Biochemist: A phenylalanine on one of the target's helices sits amid greasy binder side chains. The target is an ASCH domain-containing protein from Herpetosiphon, possibly just one domain of it.

The target sequence is: MSEAANAYYFSEGQVWRYHTRPNEPESAILINKIEYHSGLGAIFHISIAGVQVKNPHGEEPLTQLGHFPVVAASLEQSLTELVDTNVDNPSYLEGYESWREAFVQGKAGVFNIPVEQIISFVEEAINRSEA

The starting minibinder, 92 residues long, is: QNFILTFSDGTEYILKKSHGYIREIGDKVYFFFNIEVEDVDDEDETYYLHSFGYYDKKDRSLGFKLLELIEDIDEEEAEEIAEERFDELIEQ

Predicted starting complex, target first:
């Protein structure tokens, strides 16, 4: 039986370490906002710091991802250690408001995969872009 | 290893290939993504998810917006719509 799921208590303002991509050992996840949805359960609006996402337009990697909506399963499969609380990061709000507008219209969704895979998806998407 | 996105009605989509557009304006680099998605329960149905992102070169932080699922169009039409939306979003 898994004991990890019962040990987690998620709340807004928490910063967590997680199972990172190999090149991002210092990366951390901030839980900005938790919403409850009747069909999907809890939706977590996270920011991710300390990434090293390949930058198609510059020499240095991107180091922060501002907003992603995930379900509890994504966090339960990803998070390892709580390292801070009561952290506030208003920079997620622009992405959150845009997502929420589409979501209430049934035109946006939430991720249900491990966070490191979400980061890989974003990296792949931005490196396929062309001018 | 499928990337799955779940929508408010419980529908699950597999995120497939994407085609993007990039523009640098001042201190920001803008991305628009036309993402092909497939209904998990109906692999013959293809939809397009438009997404918008940018980063500020000064802080190297990527902002990402999930804009809209587009139904009942083909790839060429989806790309035309994506290009128009991108122009509208960045010319404000």

What surrounds that phenylalanine, and how do we know?

Structural biologist: It is the target's F121, met by binder F3, L15 and I35. Nearby, the binder's first strand runs along target residues K107 to N112. Nothing has been assayed: the structures and all effects on binding come from a model.

Biochemist: Each round alters the running best, initially that starting design. What does F3Q do?

Structural biologist: It is predicted to weaken binding. In the first strand, F3 rests against target I113, Q117 and F121, whereas glutamine only grazes I113 and F121. A polar amide probably covers this greasy patch poorly.

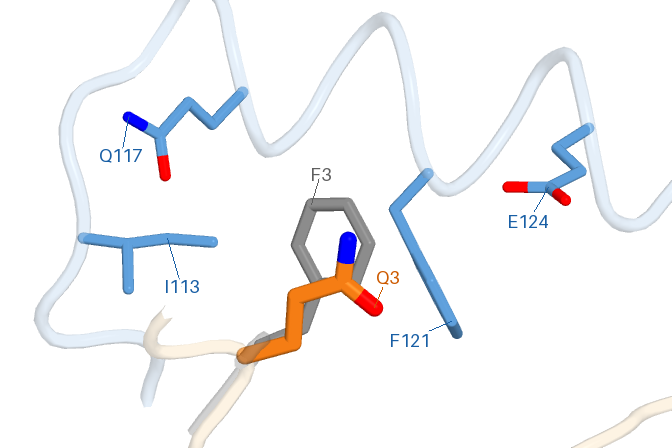
F3Q near target I113, Q117, F121 and E124, with the old side chain gray, the new orange and target residues blue. Each close-up shows one of several predicted models, with close polar atoms joined by dashes; some don't hold up in repeat predictions, and the text doesn't count them.

Biochemist: And K17A, in the second strand?

Structural biologist: That is predicted to be tolerated, without benefit, so the starting design stays. Neither lysine nor alanine makes a steady target contact, suggesting this charge matters little.

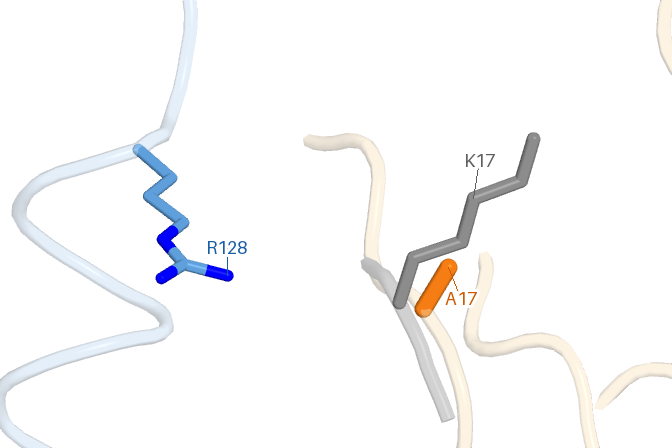
K17A beside target R128.

Biochemist: What about I35L, in the third strand?

Structural biologist: The swap is predicted to be damaging. Both residues touch target F121, but binder F31 loses target P56, among other shifts. Isoleucine's branching may suit the strand better, though the contacts don't settle it.

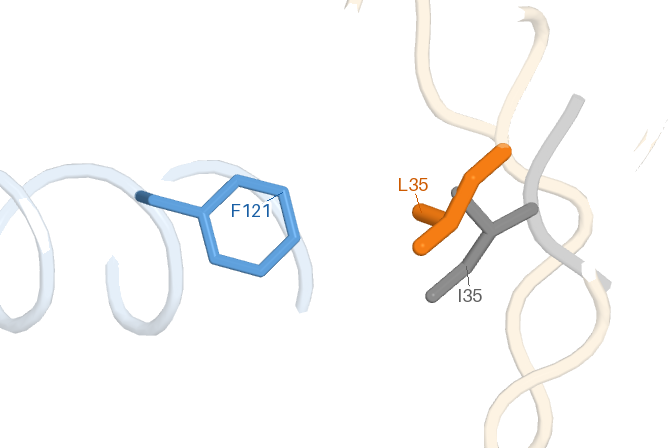
I35L beside target F121.

Biochemist: How does Y21H+F64Y fare?

Structural biologist: It is predicted to leave binding about the same, and isn't kept. In the second strand, histidine gives up Y21's faint touch on target S129 and E130. In the fifth, the ring at 64 trades target F68 for G95, and binder K65 loses its salt bridge to target E94, apparently at little net cost.

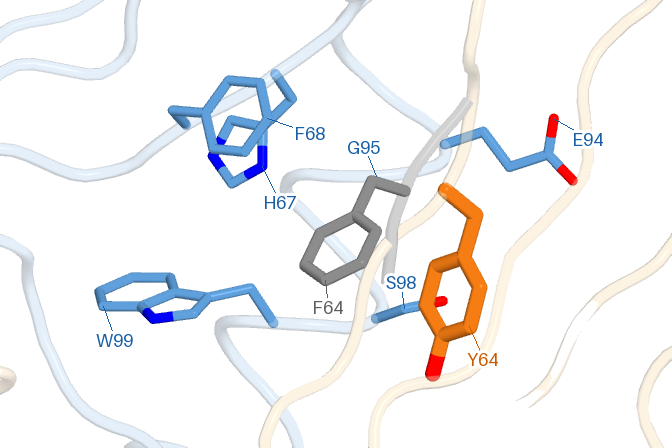
F64Y among target H67, F68, E94, G95, S98 and W99.

Biochemist: And Y21A alone?

Structural biologist: Alanine is predicted to weaken binding. It still brushes target S129, while binder I35 loses target F121. Since histidine passed in the paired change, a ring here may support the binder's own structure, but that is inference.

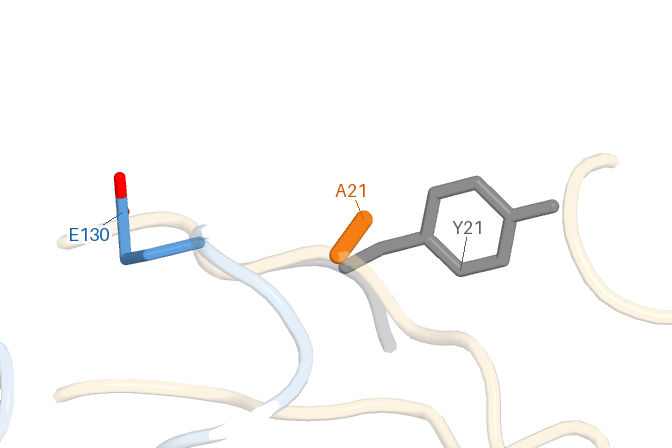
Y21A beside target E130.

Biochemist: What happens with L62I, in a binder loop?

Structural biologist: It is predicted to be tolerated, with no gain to carry forward. Like leucine, isoleucine lies against the target's L62 and L65 and keeps backbone hydrogen bonds to target Q64 and G66. Either greasy shape seems to fit.

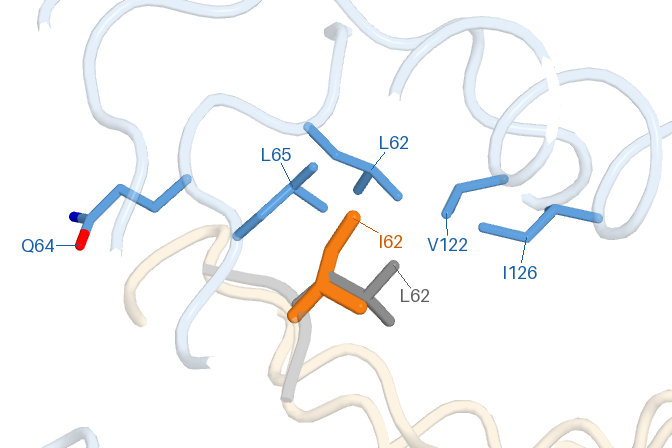
Binder L62I among target L62, Q64, L65, V122 and I126.

Biochemist: What of F7N+Y21R?

Structural biologist: Together they are predicted to be damaging. In the first strand, F7 lies across target K107, A108 and G109; asparagine exchanges that cover for a hydrogen bond to the target's G106 backbone. Arginine at 21 hardly reaches target E130. Either change could be responsible.

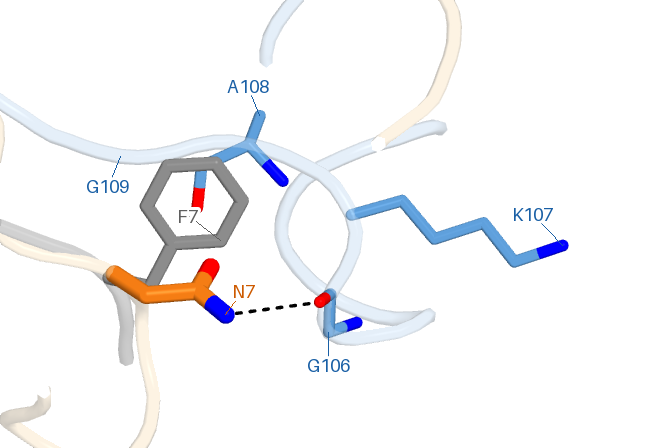
F7N beside target G106, K107, A108 and G109.

Biochemist: And F7Y?

Structural biologist: No real change in binding is predicted, so the starting design remains. Tyrosine preserves the ring's contacts and adds a hydrogen bond to the target's K107 backbone. That bond may merely replace one with water.

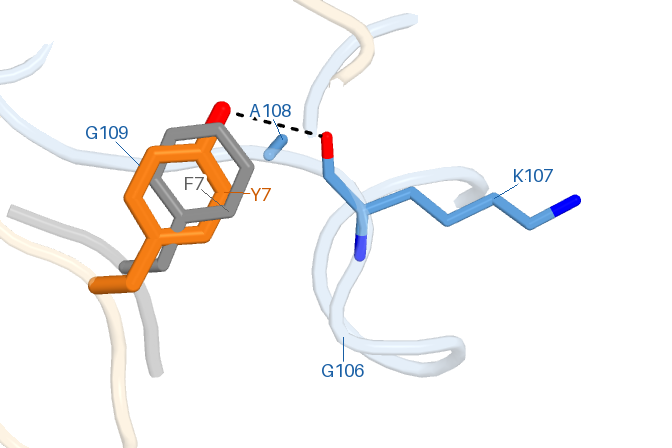
F7Y beside target G106, K107, A108 and G109.

Biochemist: How about F31Y, in the third strand?

Structural biologist: This is predicted to strengthen binding, and it becomes the running best. Phenylalanine touches target P56 and I126. Tyrosine keeps I126, trades P56 for S129 and hydrogen-bonds to target N55. The spot appears to suit a ring with a polar tip.

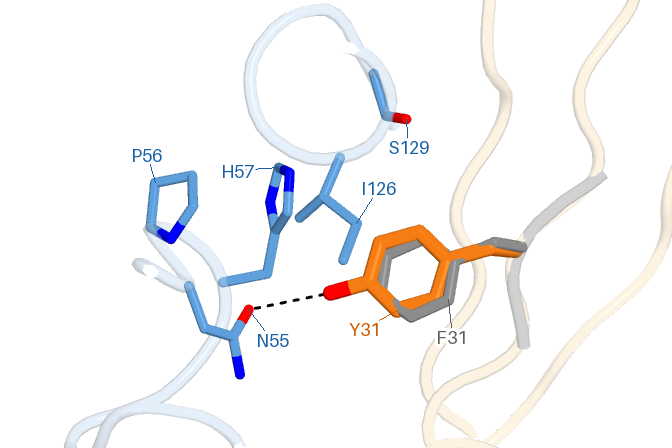
F31Y among target N55, P56, H57, I126 and S129.

Biochemist: On that background, what does L5F+F7Y do?

Structural biologist: The pair is predicted to weaken binding. Phenylalanine at 5 adds target G109 to leucine's V110 and F111, while the ring at 7 shifts from G109 toward G106. Binder L69 loses its hold on target K107. F7Y was tolerated earlier, so crowding from L5F is plausible, though L5F isn't tried alone.

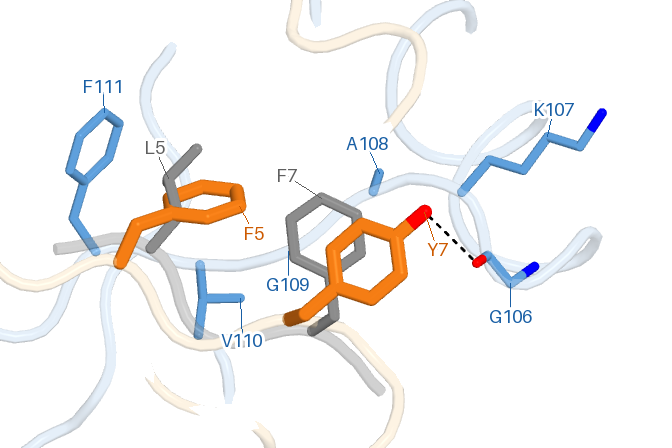
L5F+F7Y along target G106 to F111.

Biochemist: And S8Y+I35F?

Structural biologist: That combination is predicted to be damaging. Loop residue 8 still touches target F103, and 35 reaches target A125 as well as F121. However, binder F3 loses target Q117 and binder L5 loses target V110. The added bulk may displace the first strand, but I can't say which ring is responsible.

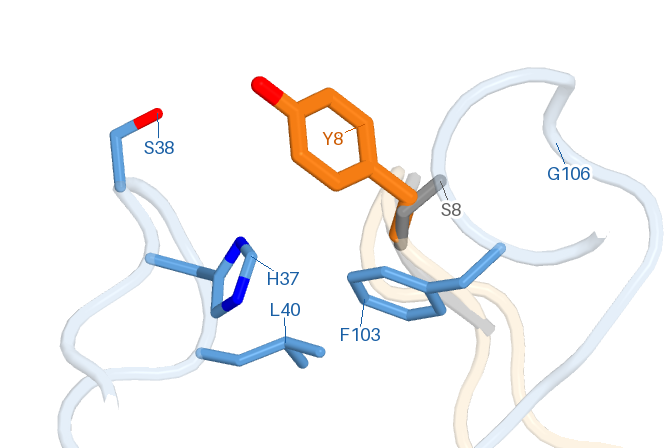
S8Y near target H37, S38, L40, F103 and G106.

Biochemist: What comes of F7Q+D59Q?

Structural biologist: Binding is predicted to weaken sharply. Glutamine at 7 hydrogen-bonds to the backbone of target A108 and G109 but rests only on A108. Loop residue 59 just skims target T63 either way. Binder Y31 also loses its bond to target N55. As with F7N, I suspect the missing ring, although neither change is isolated.

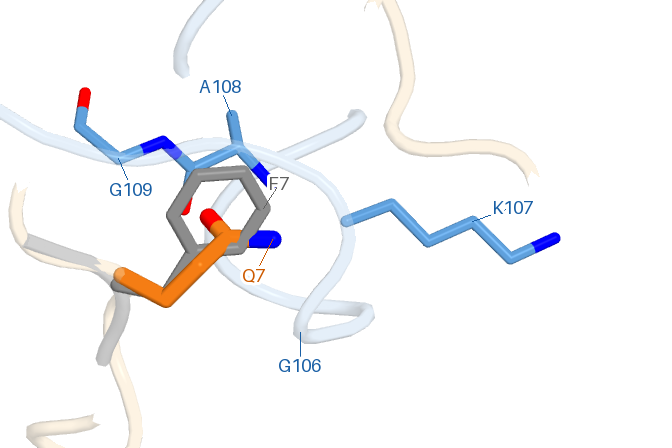
F7Q beside target G106, K107, A108 and G109.

Biochemist: And S18G, in the second strand?

Structural biologist: Glycine is predicted to be damaging. Both residues merely graze target A125 and R128, yet binder G20 and I22 lose their backbone hydrogen bonds to target E130. Extra flexibility may loosen the strand.

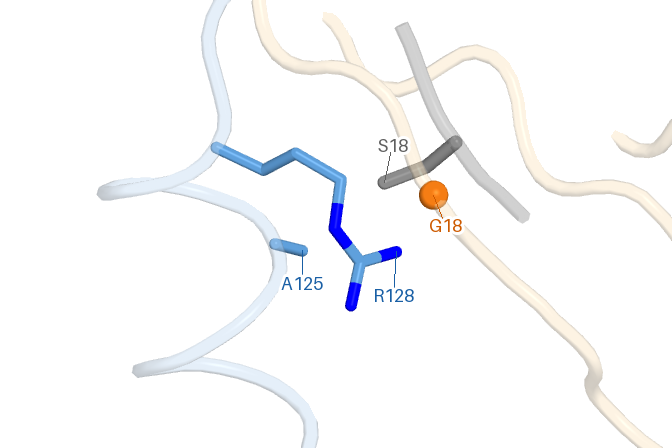
S18G near target A125 and R128.

Biochemist: What does Y54E do in the fourth strand?

Structural biologist: It is predicted to be tolerated, and the F31Y design stays the running best. Tyrosine's hydrogen bond to target E94 disappears, and glutamate finds no steady partner. That bond seems dispensable, although binder E12 gains one to target N112.

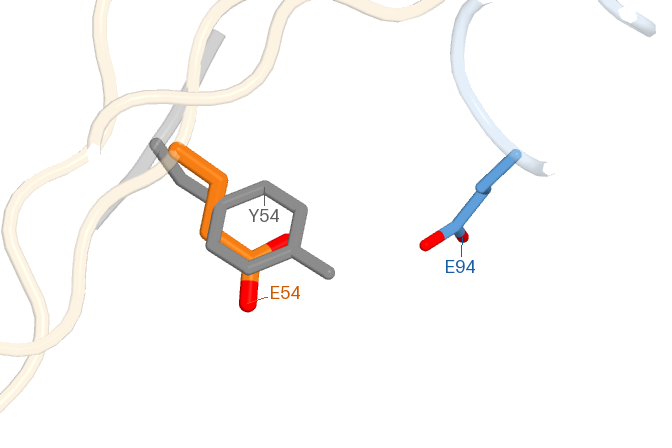
Y54E beside target E94.

Biochemist: How does I22V+R60K turn out?

Structural biologist: It is predicted to be advantageous, and both changes join the running best. In the second strand, valine keeps target H57 and E130 while trading A131 for S129. In the loop, lysine retains the salt bridge to target E60, drops arginine's bond to the P61 backbone and leans on T63. Binder Y31 gains a hydrogen bond to target H57. Smaller side chains may let this region settle closer, but the credit can't be divided.

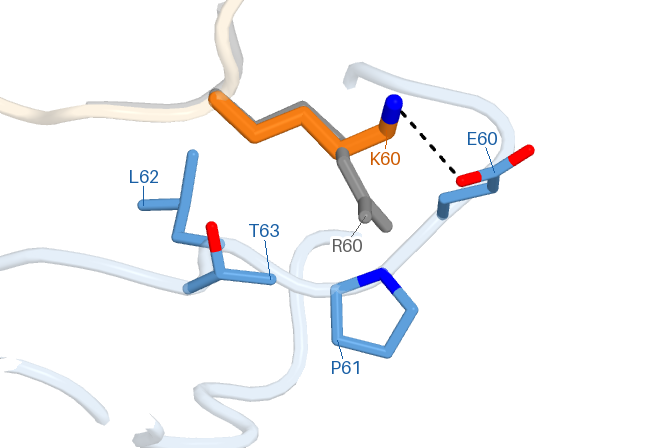
R60K beside target E60, P61, L62 and T63.

Biochemist: And L67R, in the fifth strand?

Structural biologist: Arginine is predicted to strengthen binding, so it is carried forward. Leucine scarcely touches target A102, whereas arginine hydrogen-bonds to the target's H67 side chain and the backbones of H67 and G95. Its length and hydrogen-bond donors probably reach polar groups that leucine cannot use.

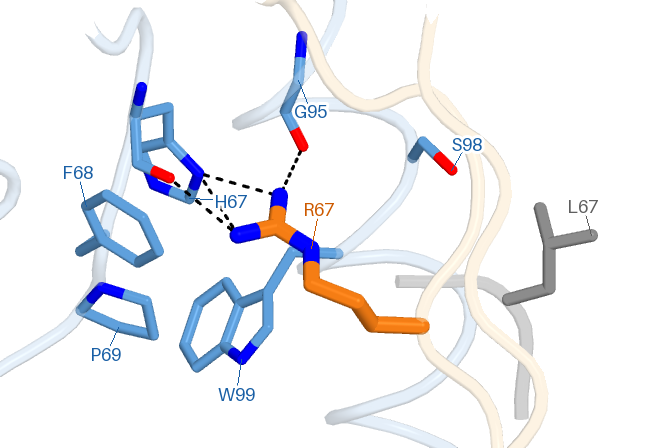
Binder L67R among target H67, F68, P69, G95, S98 and W99.

Biochemist: What about G20A, in the second strand?

Structural biologist: It is predicted to weaken binding and is dropped. Alanine keeps the backbone bond to target E130 and gains contact with S129, but binder K65 and R67 lose their bonds to target S98 and G95, respectively. Even a methyl group may nudge the binder out of position.

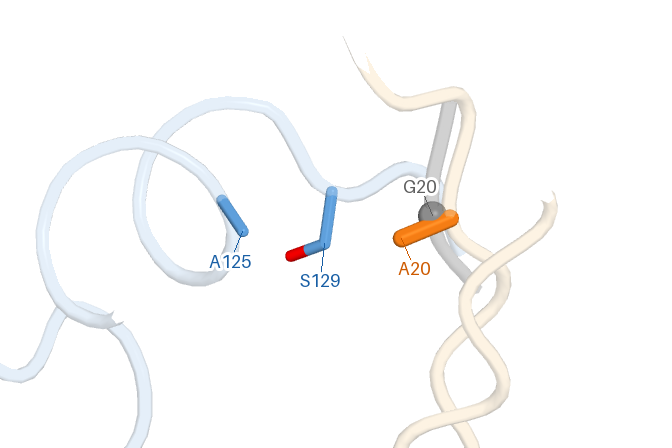
G20A near target A125 and S129.

Biochemist: Which design is best overall?

Structural biologist: The one carrying I22V+F31Y+R60K+L67R. It is predicted to bind far more strongly than the start, and its modelled interface is confident.

Its sequence is: QNFILTFSDGTEYILKKSHGYVREIGDKVYYFFNIEVEDVDDEDETYYLHSFGYYDKKDKSLGFKLRELIEDIDEEEAEEIAEERFDELIEQ

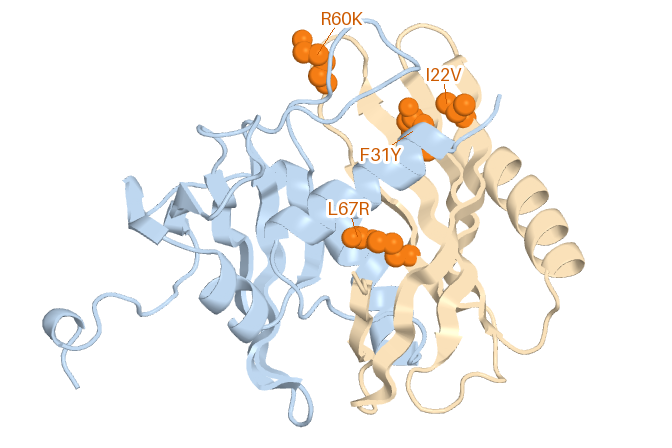
The final complex, with the target pale blue, the binder pale orange and side chains that differ from the start as orange spheres.

Biochemist: So what does this target want from a binder?

Structural biologist: The predictions favor greasy cover for target F121 from binder F3, L15 and I35, and a first strand lying along target K107 to N112, with leucine at 5 and an aromatic ring at 7. Binder 62 can be leucine or isoleucine, its backbone pairing with the target's loop.

They favor polar groups in particular places: tyrosine at binder 31 for target N55 and H57, and arginine at binder 67 for target H67 and G95. Lysine at 60, facing target E60, is favored together with valine at 22. Binder 17 and 54 look permissive.

They argue against glutamine at 3, leucine at 35, glycine at 18 and alanine at 20 or 21. Paired changes also caution against amides at 7 and extra bulk at 5, 8 or 35. A new contact seems to help only when the rest of the interface stays in place.